Target, a DUF3617 domain-containing protein from Comamonadaceae: MRFNPLYLLALGAALWVAQTAAQGTQGKKNPMPARKSGLWEVTLRGESPGPRQGQTVLQCTNTEAEAYMLMSIVPGQENCGEVKVARRAKGAGYDIRTVCQTHSNRVDTRMELTGDLQTAYVGRFSAKYSQRPLRDPGPTVFEGRWLGDCKLGQRPGDMVLPNGVTVNVVDDKKRAEAHETEEHGHARR

Starting minibinder, 84 residues: MKKEKLRKILEKAFDNPDKAMEELVKFIDELKEEKASAEEIEELMEEKKEMIKIMKDNPKGPTSVIVFFYLYTMTKLEDILEEQ

Predicted starting complex, target first:
């Protein structure tokens, strides 16, 4: 979350303004969807046809971590002016759109989730950057499958990458918040 | 070497993610244009442990950088292998 320390605010405090930016954030009608708590196996692929392995990660999550887990792939997620969540009819899935800021780019993303967020789902993610010569990354397809409880020693927010290294998206958020406090000074009160 | 080039691109992601993304897309396109061999692509994929370690040990590096750039890169390299 610290591509730019000046923009590490989850609320887009890049607005200084954080307070004013909060007026434009989503979260009123359709909250961010949450997968069943526990351990998920998520496999990511490009859209090329053919039998490919993909890149498989394990994700230990719970209700609190889910806000960071689904957003973890979104560029500029620490500085989003817009997060719109729309449900498809009758539990068929979710359409999630974000407008976020990285350094000099506005990044518009779309994430489509289908299937059952309690057992097995399919997602599709794409992003468009506002400036050239940057090419938009191609879409990423991912499939999630619930495996049960997190393993002993895992914490909510843990992602176990294909090489076995574990990163934690909750720790990253806490680190970003601490860094922001140091930079902005805390005597404002 | 291509491995070193890829590593340098990913290291930039912490300070200038837009530039790093631009360079990464170009790097992938160059691999396709040069018709990089399966062996070269597999060598790049073997850098994944080192790339993640460098990104995780960076005190300014958010997890989203690690997740996005690592998985994007590996997915694109895998796509190149599948086309061969």
């Amino acid at each position: 979350m610290r591509f730019n320390p000046l923009y590490l605010l989850a609320l887009g405090a890049a607005l200084w303004v954080a307070q004013t930016a909060a007026q434009g954030t989503q979260g009123k009608k359709n909250p961010m969807p949450a997968r069943k708590s526990g351990l998920w196996e998520v496999t990511l692929r490009g859209e090329s046809p053919g039998p490919r392995q993909g890149q498989t990660v394990l994700q230990c999550t719970n209700t609190e971590a889910e806000a960071y887990m689904l957003m973890s792939i979104v560029p500029g997620q620490e500085n989003c002016g817009e997060v719109k969540v729309a449900r498809r009819a009758k539990g068929a899935g979710y359409d999630i759109r974000t407008v976020c800021q990285t350094h000099s780019n506005r990044v518009d993303t779309r994430m489509e989730l289908t299937g059952d967020l309690q057992t097995a789902y399919v997602g599709r993610f794409s992003a468009k950057y506002s400036q050239r010569p940057l090419r938009d990354p191609g879409p990423t397809v991912f499939e999630g499958r619930w495996l049960g409880d997190c393993k002993l020693g895992q914490r909510p927010g843990d992602m176990v990458l294909p090489n076995g290294v574990t990163v934690n998206v909750v720790d990253d958020k806490k680190r970003a918040e601490a860094h922001e406090t140091e930079e902005h000074g805390h005597a404002r009160r | 070497m291509k491995k070193e080039k890829l590593r340098k691109i990913l290291e930039k992601a912490f300070d200038n993610p837009d530039k790093a993304m631009e360079e990464l897309v170009k790097f992938i396109d160059e691999l396709k244009e040069e018709k990089a061999s399966a062996e070269e692509i597999e060598e790049l994929m073997e850098e994944k442990k080192e790339m993640i370690k460098i990104m995780k040990d960076n005190p300014k590096g958010p997890t989203s950088v690690i997740v996005f750039f690592y998985l994007y890169t590996m997915t694109k390299l895998e796509d190149i292998l599948e086309e061969q």

The site centered on a largely hydrophobic target surface that included L44, V57, I73, L161 and V167. Binder helix 4 lay across it, helix 3 met target L161–V165, and helix 2 reached target T102–N105 and Y129–P137. All structures and binding changes were computed, and none was checked by measurement. Each mutant was compared with the parent sequence, the best design up to that point.

In F14H+D18E+T75R, binder F14 had lacked a stable contact, D18 had hydrogen-bonded to target T102, S104 and N105, and T75 had rested on target R45. The binder ended up with about the same predicted binding, and the parent sequence was kept. In a shifted pose, H14 made a backbone hydrogen bond to target H103, E18 moved to target R132 and L134, and R75 only grazed the surface. Gains may have offset losses.

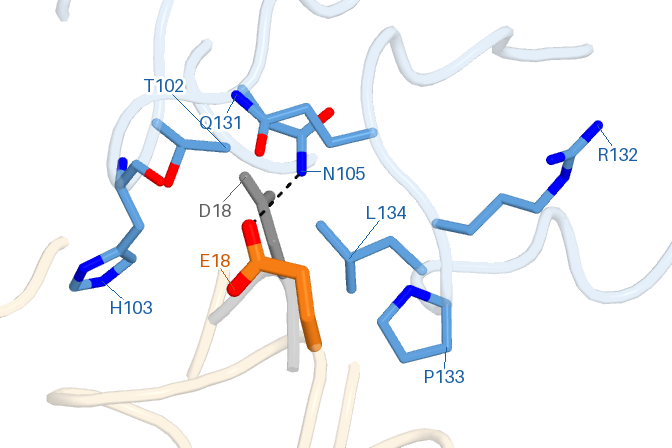
D18E near target T102, N105, R132 and L134, with the old side chain gray, the new one orange and target residues blue. Each close-up shows one of several predicted models, with close polar atoms joined by dashes; the text goes by what most predictions agree on, which may be fewer bonds.

D18L+I66L+Y70S replaced the same hydrogen-bonding aspartate, an isoleucine without a stable contact and a tyrosine lying against target P162. This variant was a weaker predicted binder than the parent sequence and was dropped. It could not be placed reliably on the target, so the loss of polar groups was only a possible cause.

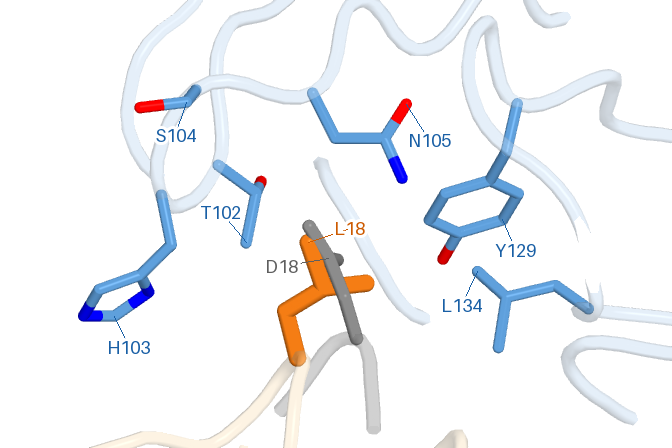
D18L with target T102, H103, S104 and N105.

T63A shortened a helix 4 residue that touched target V167 and D172. Introduced alone, it was a neutral change for predicted binding and was not retained. The pose shifted, with A63 still against target V167 and forming a backbone hydrogen bond to target D172, suggesting that the threonine hydroxyl was dispensable.

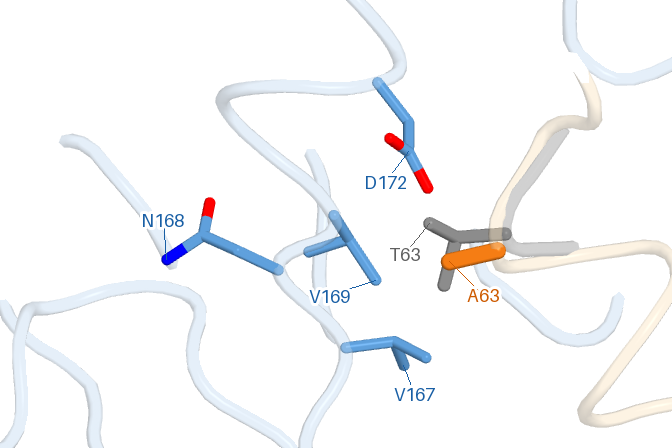
T63A with target V167, N168, V169 and D172.

P62K+T63A+Q84L combined that mutation with changes to two loop residues that had no regular target partner. The mutant was predicted to outbind the parent sequence and replaced it. Binder K62 met target D172, A63 nestled against target V167–V169, and both A63 and S64 made backbone hydrogen bonds to target D172. Since T63A alone was neutral and L84 made no lasting contact, removing the proline may have helped helix 4 settle, although P62K was not tested alone.

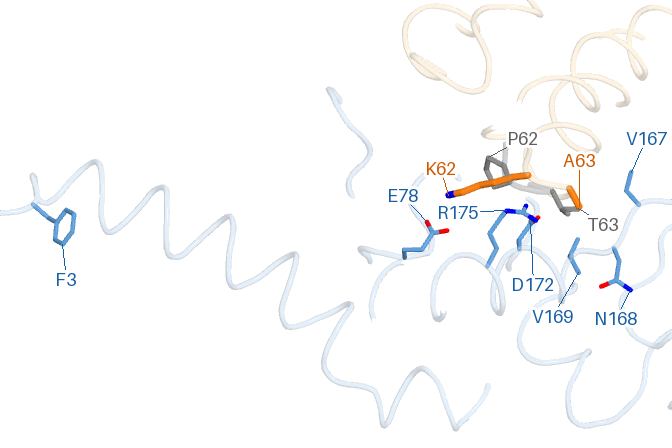
P62K and T63A with target E78, V167, V169 and D172.

Before K49D+F68Y, binder K49 had only brushed target N163, and F68 target I73. The computed effect on binding was favorable, and both mutations were carried forward. D49 hydrogen-bonded to target N163, Y68 lay against target I73 and P75, and binder E22 gained hydrogen bonds to target S104 and N105. Either a short acceptor facing the asparagine amide or fuller aromatic packing could have accounted for the gain.

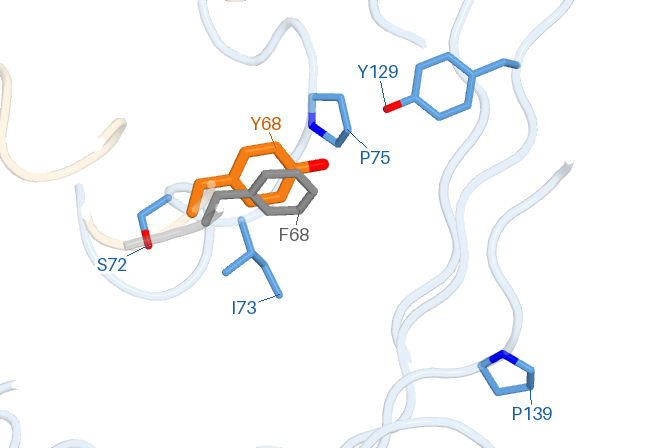
F68Y with target S72, I73 and P75.

In K62N+T75S+D79I, binder K62 had by then formed a salt bridge with target E78, T75 had covered target L44 and R45, and D79 had hydrogen-bonded to target Q53 and the E47–S48 backbone. The predicted verdict was much worse binding, and the mutant was discarded. No reliable pose emerged. An isoleucine side chain cannot accept hydrogen bonds, but that possible cost could not be separated from the others.

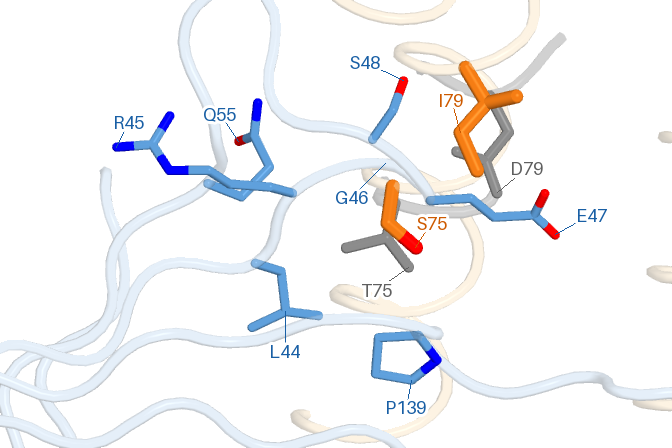
D79I and T75S with target L44, R45, E47 and S48.

D29N+A63Y altered an aspartate skimming target P133 and R135 and the alanine seated on target V167–V169. Predicted binding ended up far weaker, and the parent sequence stood. N29 remained marginal, while Y63 kept the backbone bond to target D172 but lost target V169. The ring may have been too bulky for a spot that accommodated alanine and threonine.

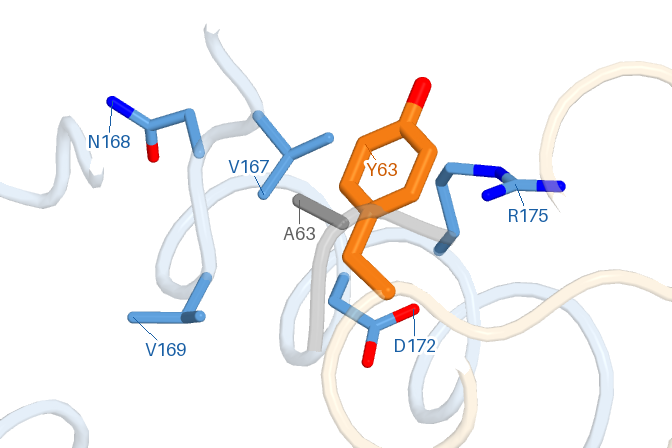
A63Y with target V167, N168, V169 and D172.

L71R changed a helix 4 leucine that sat on target L44, Q55 and V57. The variant was modelled as a far weaker binder and was rejected. The pose moved, and R71 reached target D136 through a salt bridge and target T140 through a hydrogen bond. These apparently did not repay the cost of placing a charge among target L44, I73 and F125.

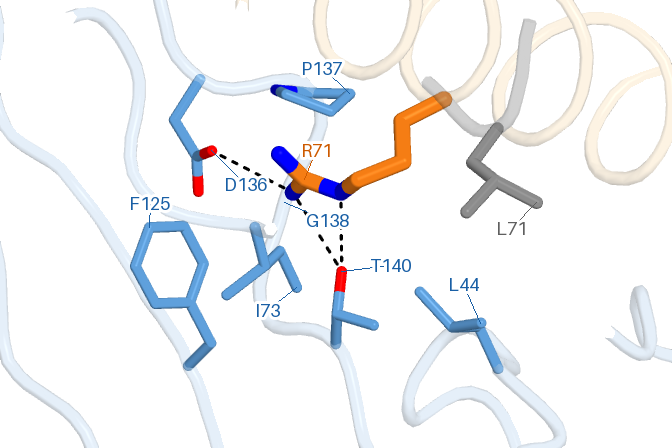
L71R with target L44, I73, F125, D136 and T140.

In D49E+Y70M+E83D, the original residues had hydrogen-bonded to target N163, Q55 and S48, respectively, and Y70 had also touched target P162. Together the mutations were a large setback for predicted binding and were not kept. In the altered pose, D83 preserved its bond, E49 touched target N163 without bonding, and M70 had no stable contact. The losses at positions 49 and 70 were the likelier causes.

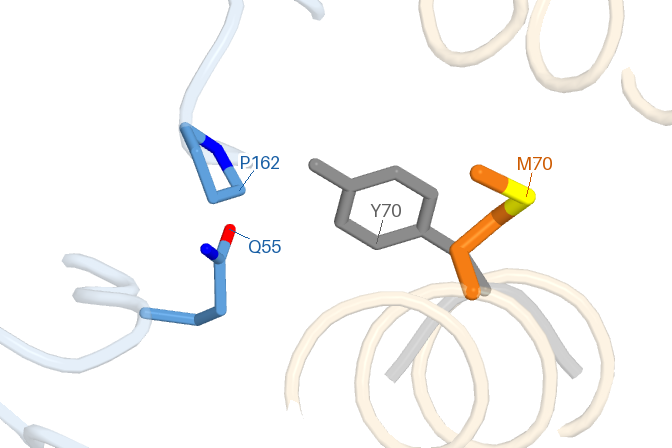
Y70M with target Q55 and P162.

K62P+T75S exchanged the lysine paired with target E78 and the threonine on target L44 and R45. The mutant was predicted to underperform the parent sequence by a wide margin and was set aside. Both new residues made only glancing contacts, the pose shifted, and binder D49 lost its bond to target N163. A stiffer, uncharged loop or the missing threonine methyl could have been responsible.

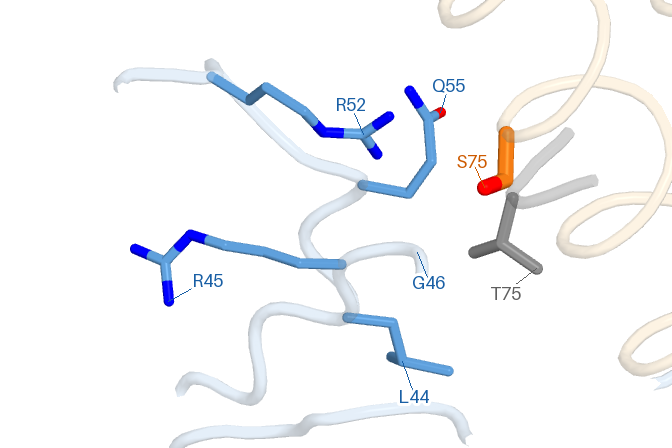
T75S with target L44, R45, G46 and Q55.

For D49E+I66V+Y72E, binder D49 had bonded to target N163, I66 had grazed target L161 and V167, and Y72 had leaned on target P137. The modelled effect on binding was strongly detrimental, leaving the parent sequence in place. V66 touched target V167, but E49 again lacked the hydrogen bond and E72 scarcely reached target P137. Glutamate may have been too long at 49, or a poor substitute for a ring against proline at 72.

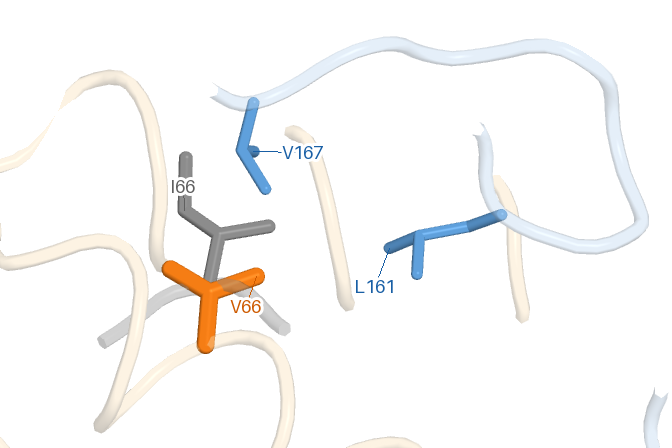
I66V with target L161 and V167.

I28F enlarged a helix 2 residue with no consistent target contact. The predicted verdict was improved binding, and F28 entered the parent sequence. It made no stable contact either, but the pose shifted: binder D18 gained a bond to the target S104 backbone, while E22 lost its bonds to target S104 and N105. The contacts did not explain the gain, which may have reflected packing within the binder.

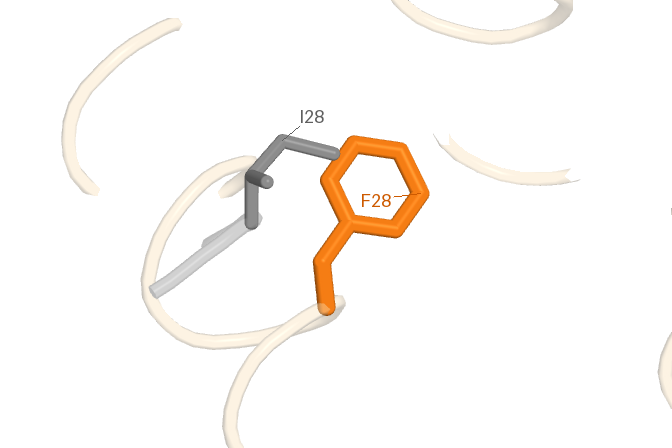
I28F, with no target residue close enough to draw.

In I52E+D79N, binder I52 had packed against target L161, N163 and V165, and D79 had bonded to the target E47–S48 backbone. The binder ended up with far poorer predicted binding, and neither mutation was kept. Its pose was uncertain. A carboxylate facing hydrophobic residues and a weaker acceptor facing the loop backbone were both plausible liabilities.

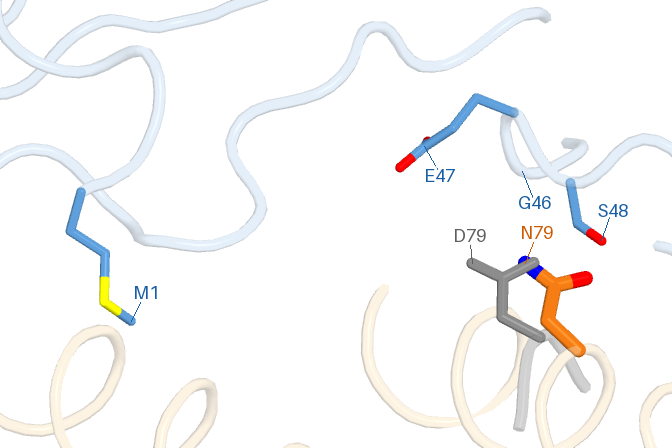
D79N with target G46, E47 and S48.

K26E reversed the charge of a helix 2 residue lacking a regular target partner. The variant was a stronger predicted binder and became the parent sequence. E26 also made no lasting contact, but the pose changed and binder K76 formed a salt bridge with target E47. The benefit was presumably indirect, perhaps electrostatic.

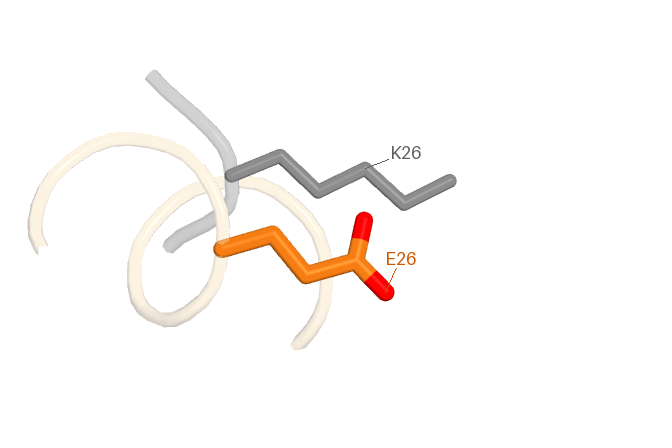
K26E, with no target residue near enough to be shown.

S64L replaced a serine that touched target S72 and hydrogen-bonded to target D172 through both backbone and side chain. It was a major setback for computed binding and was dropped. L64 contacted target S72 and V169, but both hydrogen bonds disappeared, as did the packing of binder M21 on target Y129 and P133. A small hydroxyl probably suited the neighboring carboxylate better than a bulky hydrocarbon.

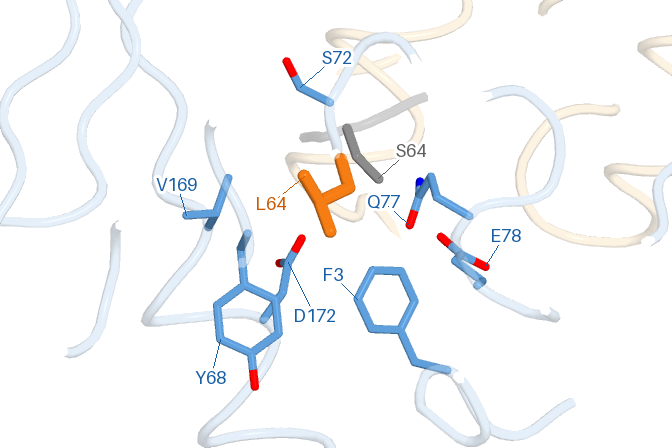
S64L with target S72, V169 and D172.

In K56L+K76E, binder K56 had rested on target V165 and K76 had paired with target E47. The mutant was predicted to fall far short of the parent sequence and was not adopted. In a shifted pose, L56 still touched target V165, whereas E76 had no stable partner. Charge reversal opposite target E47 was the likelier cause, though it was not isolated.

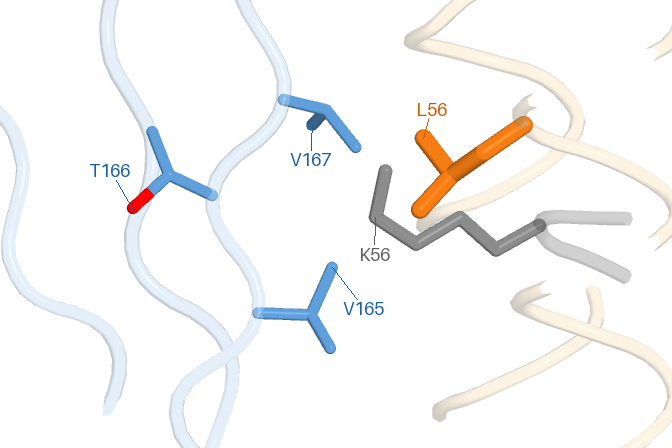
K56L with target V165, T166 and V167.

The best design carried K26E+I28F+K49D+P62K+T63A+F68Y+Q84L, had a confidently modelled interface and was predicted to bind far better than the start.

Final sequence: MKKEKLRKILEKAFDNPDKAMEELVEFFDELKEEKASAEEIEELMEEKDEMIKIMKDNPKGKASVIVYFYLYTMTKLEDILEEL

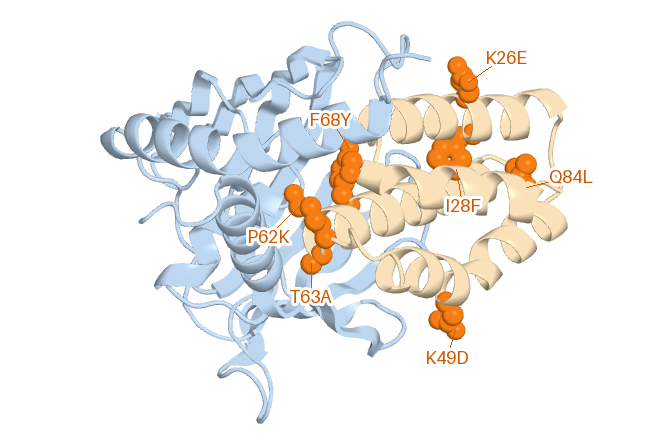
The final complex, with the target pale blue, the binder pale orange and side chains that differ from the start as orange spheres.

Overall, the predictions favored a hydrophobic center, with binder L71 on target L44 and V57, and binder I52 on target L161 and V165. Around it, binder Y68, Y70 and Y72 met target I73, P162 and P137, respectively. Near target V167–D172, they favored small residues at binder 63 and 64, with a hydroxyl at 64 and probably lysine rather than proline at 62. The preferred polar rim paired binder D49 with target N163, D79 with the target E47–S48 backbone, and K76 with target E47. Binder D18 bonded to target T102–N105, although glutamate was tolerated in one combination, and binder F28 and E26 helped without stable target contact.

The clearest things to avoid, each predicted from a single mutation, were arginine at binder 71 and leucine at 64. Combined mutations also argued, less certainly, against bulk at 63, serine at 75, glutamate at 49, 52, 72 or 76, and loss of binder Y70 or D79.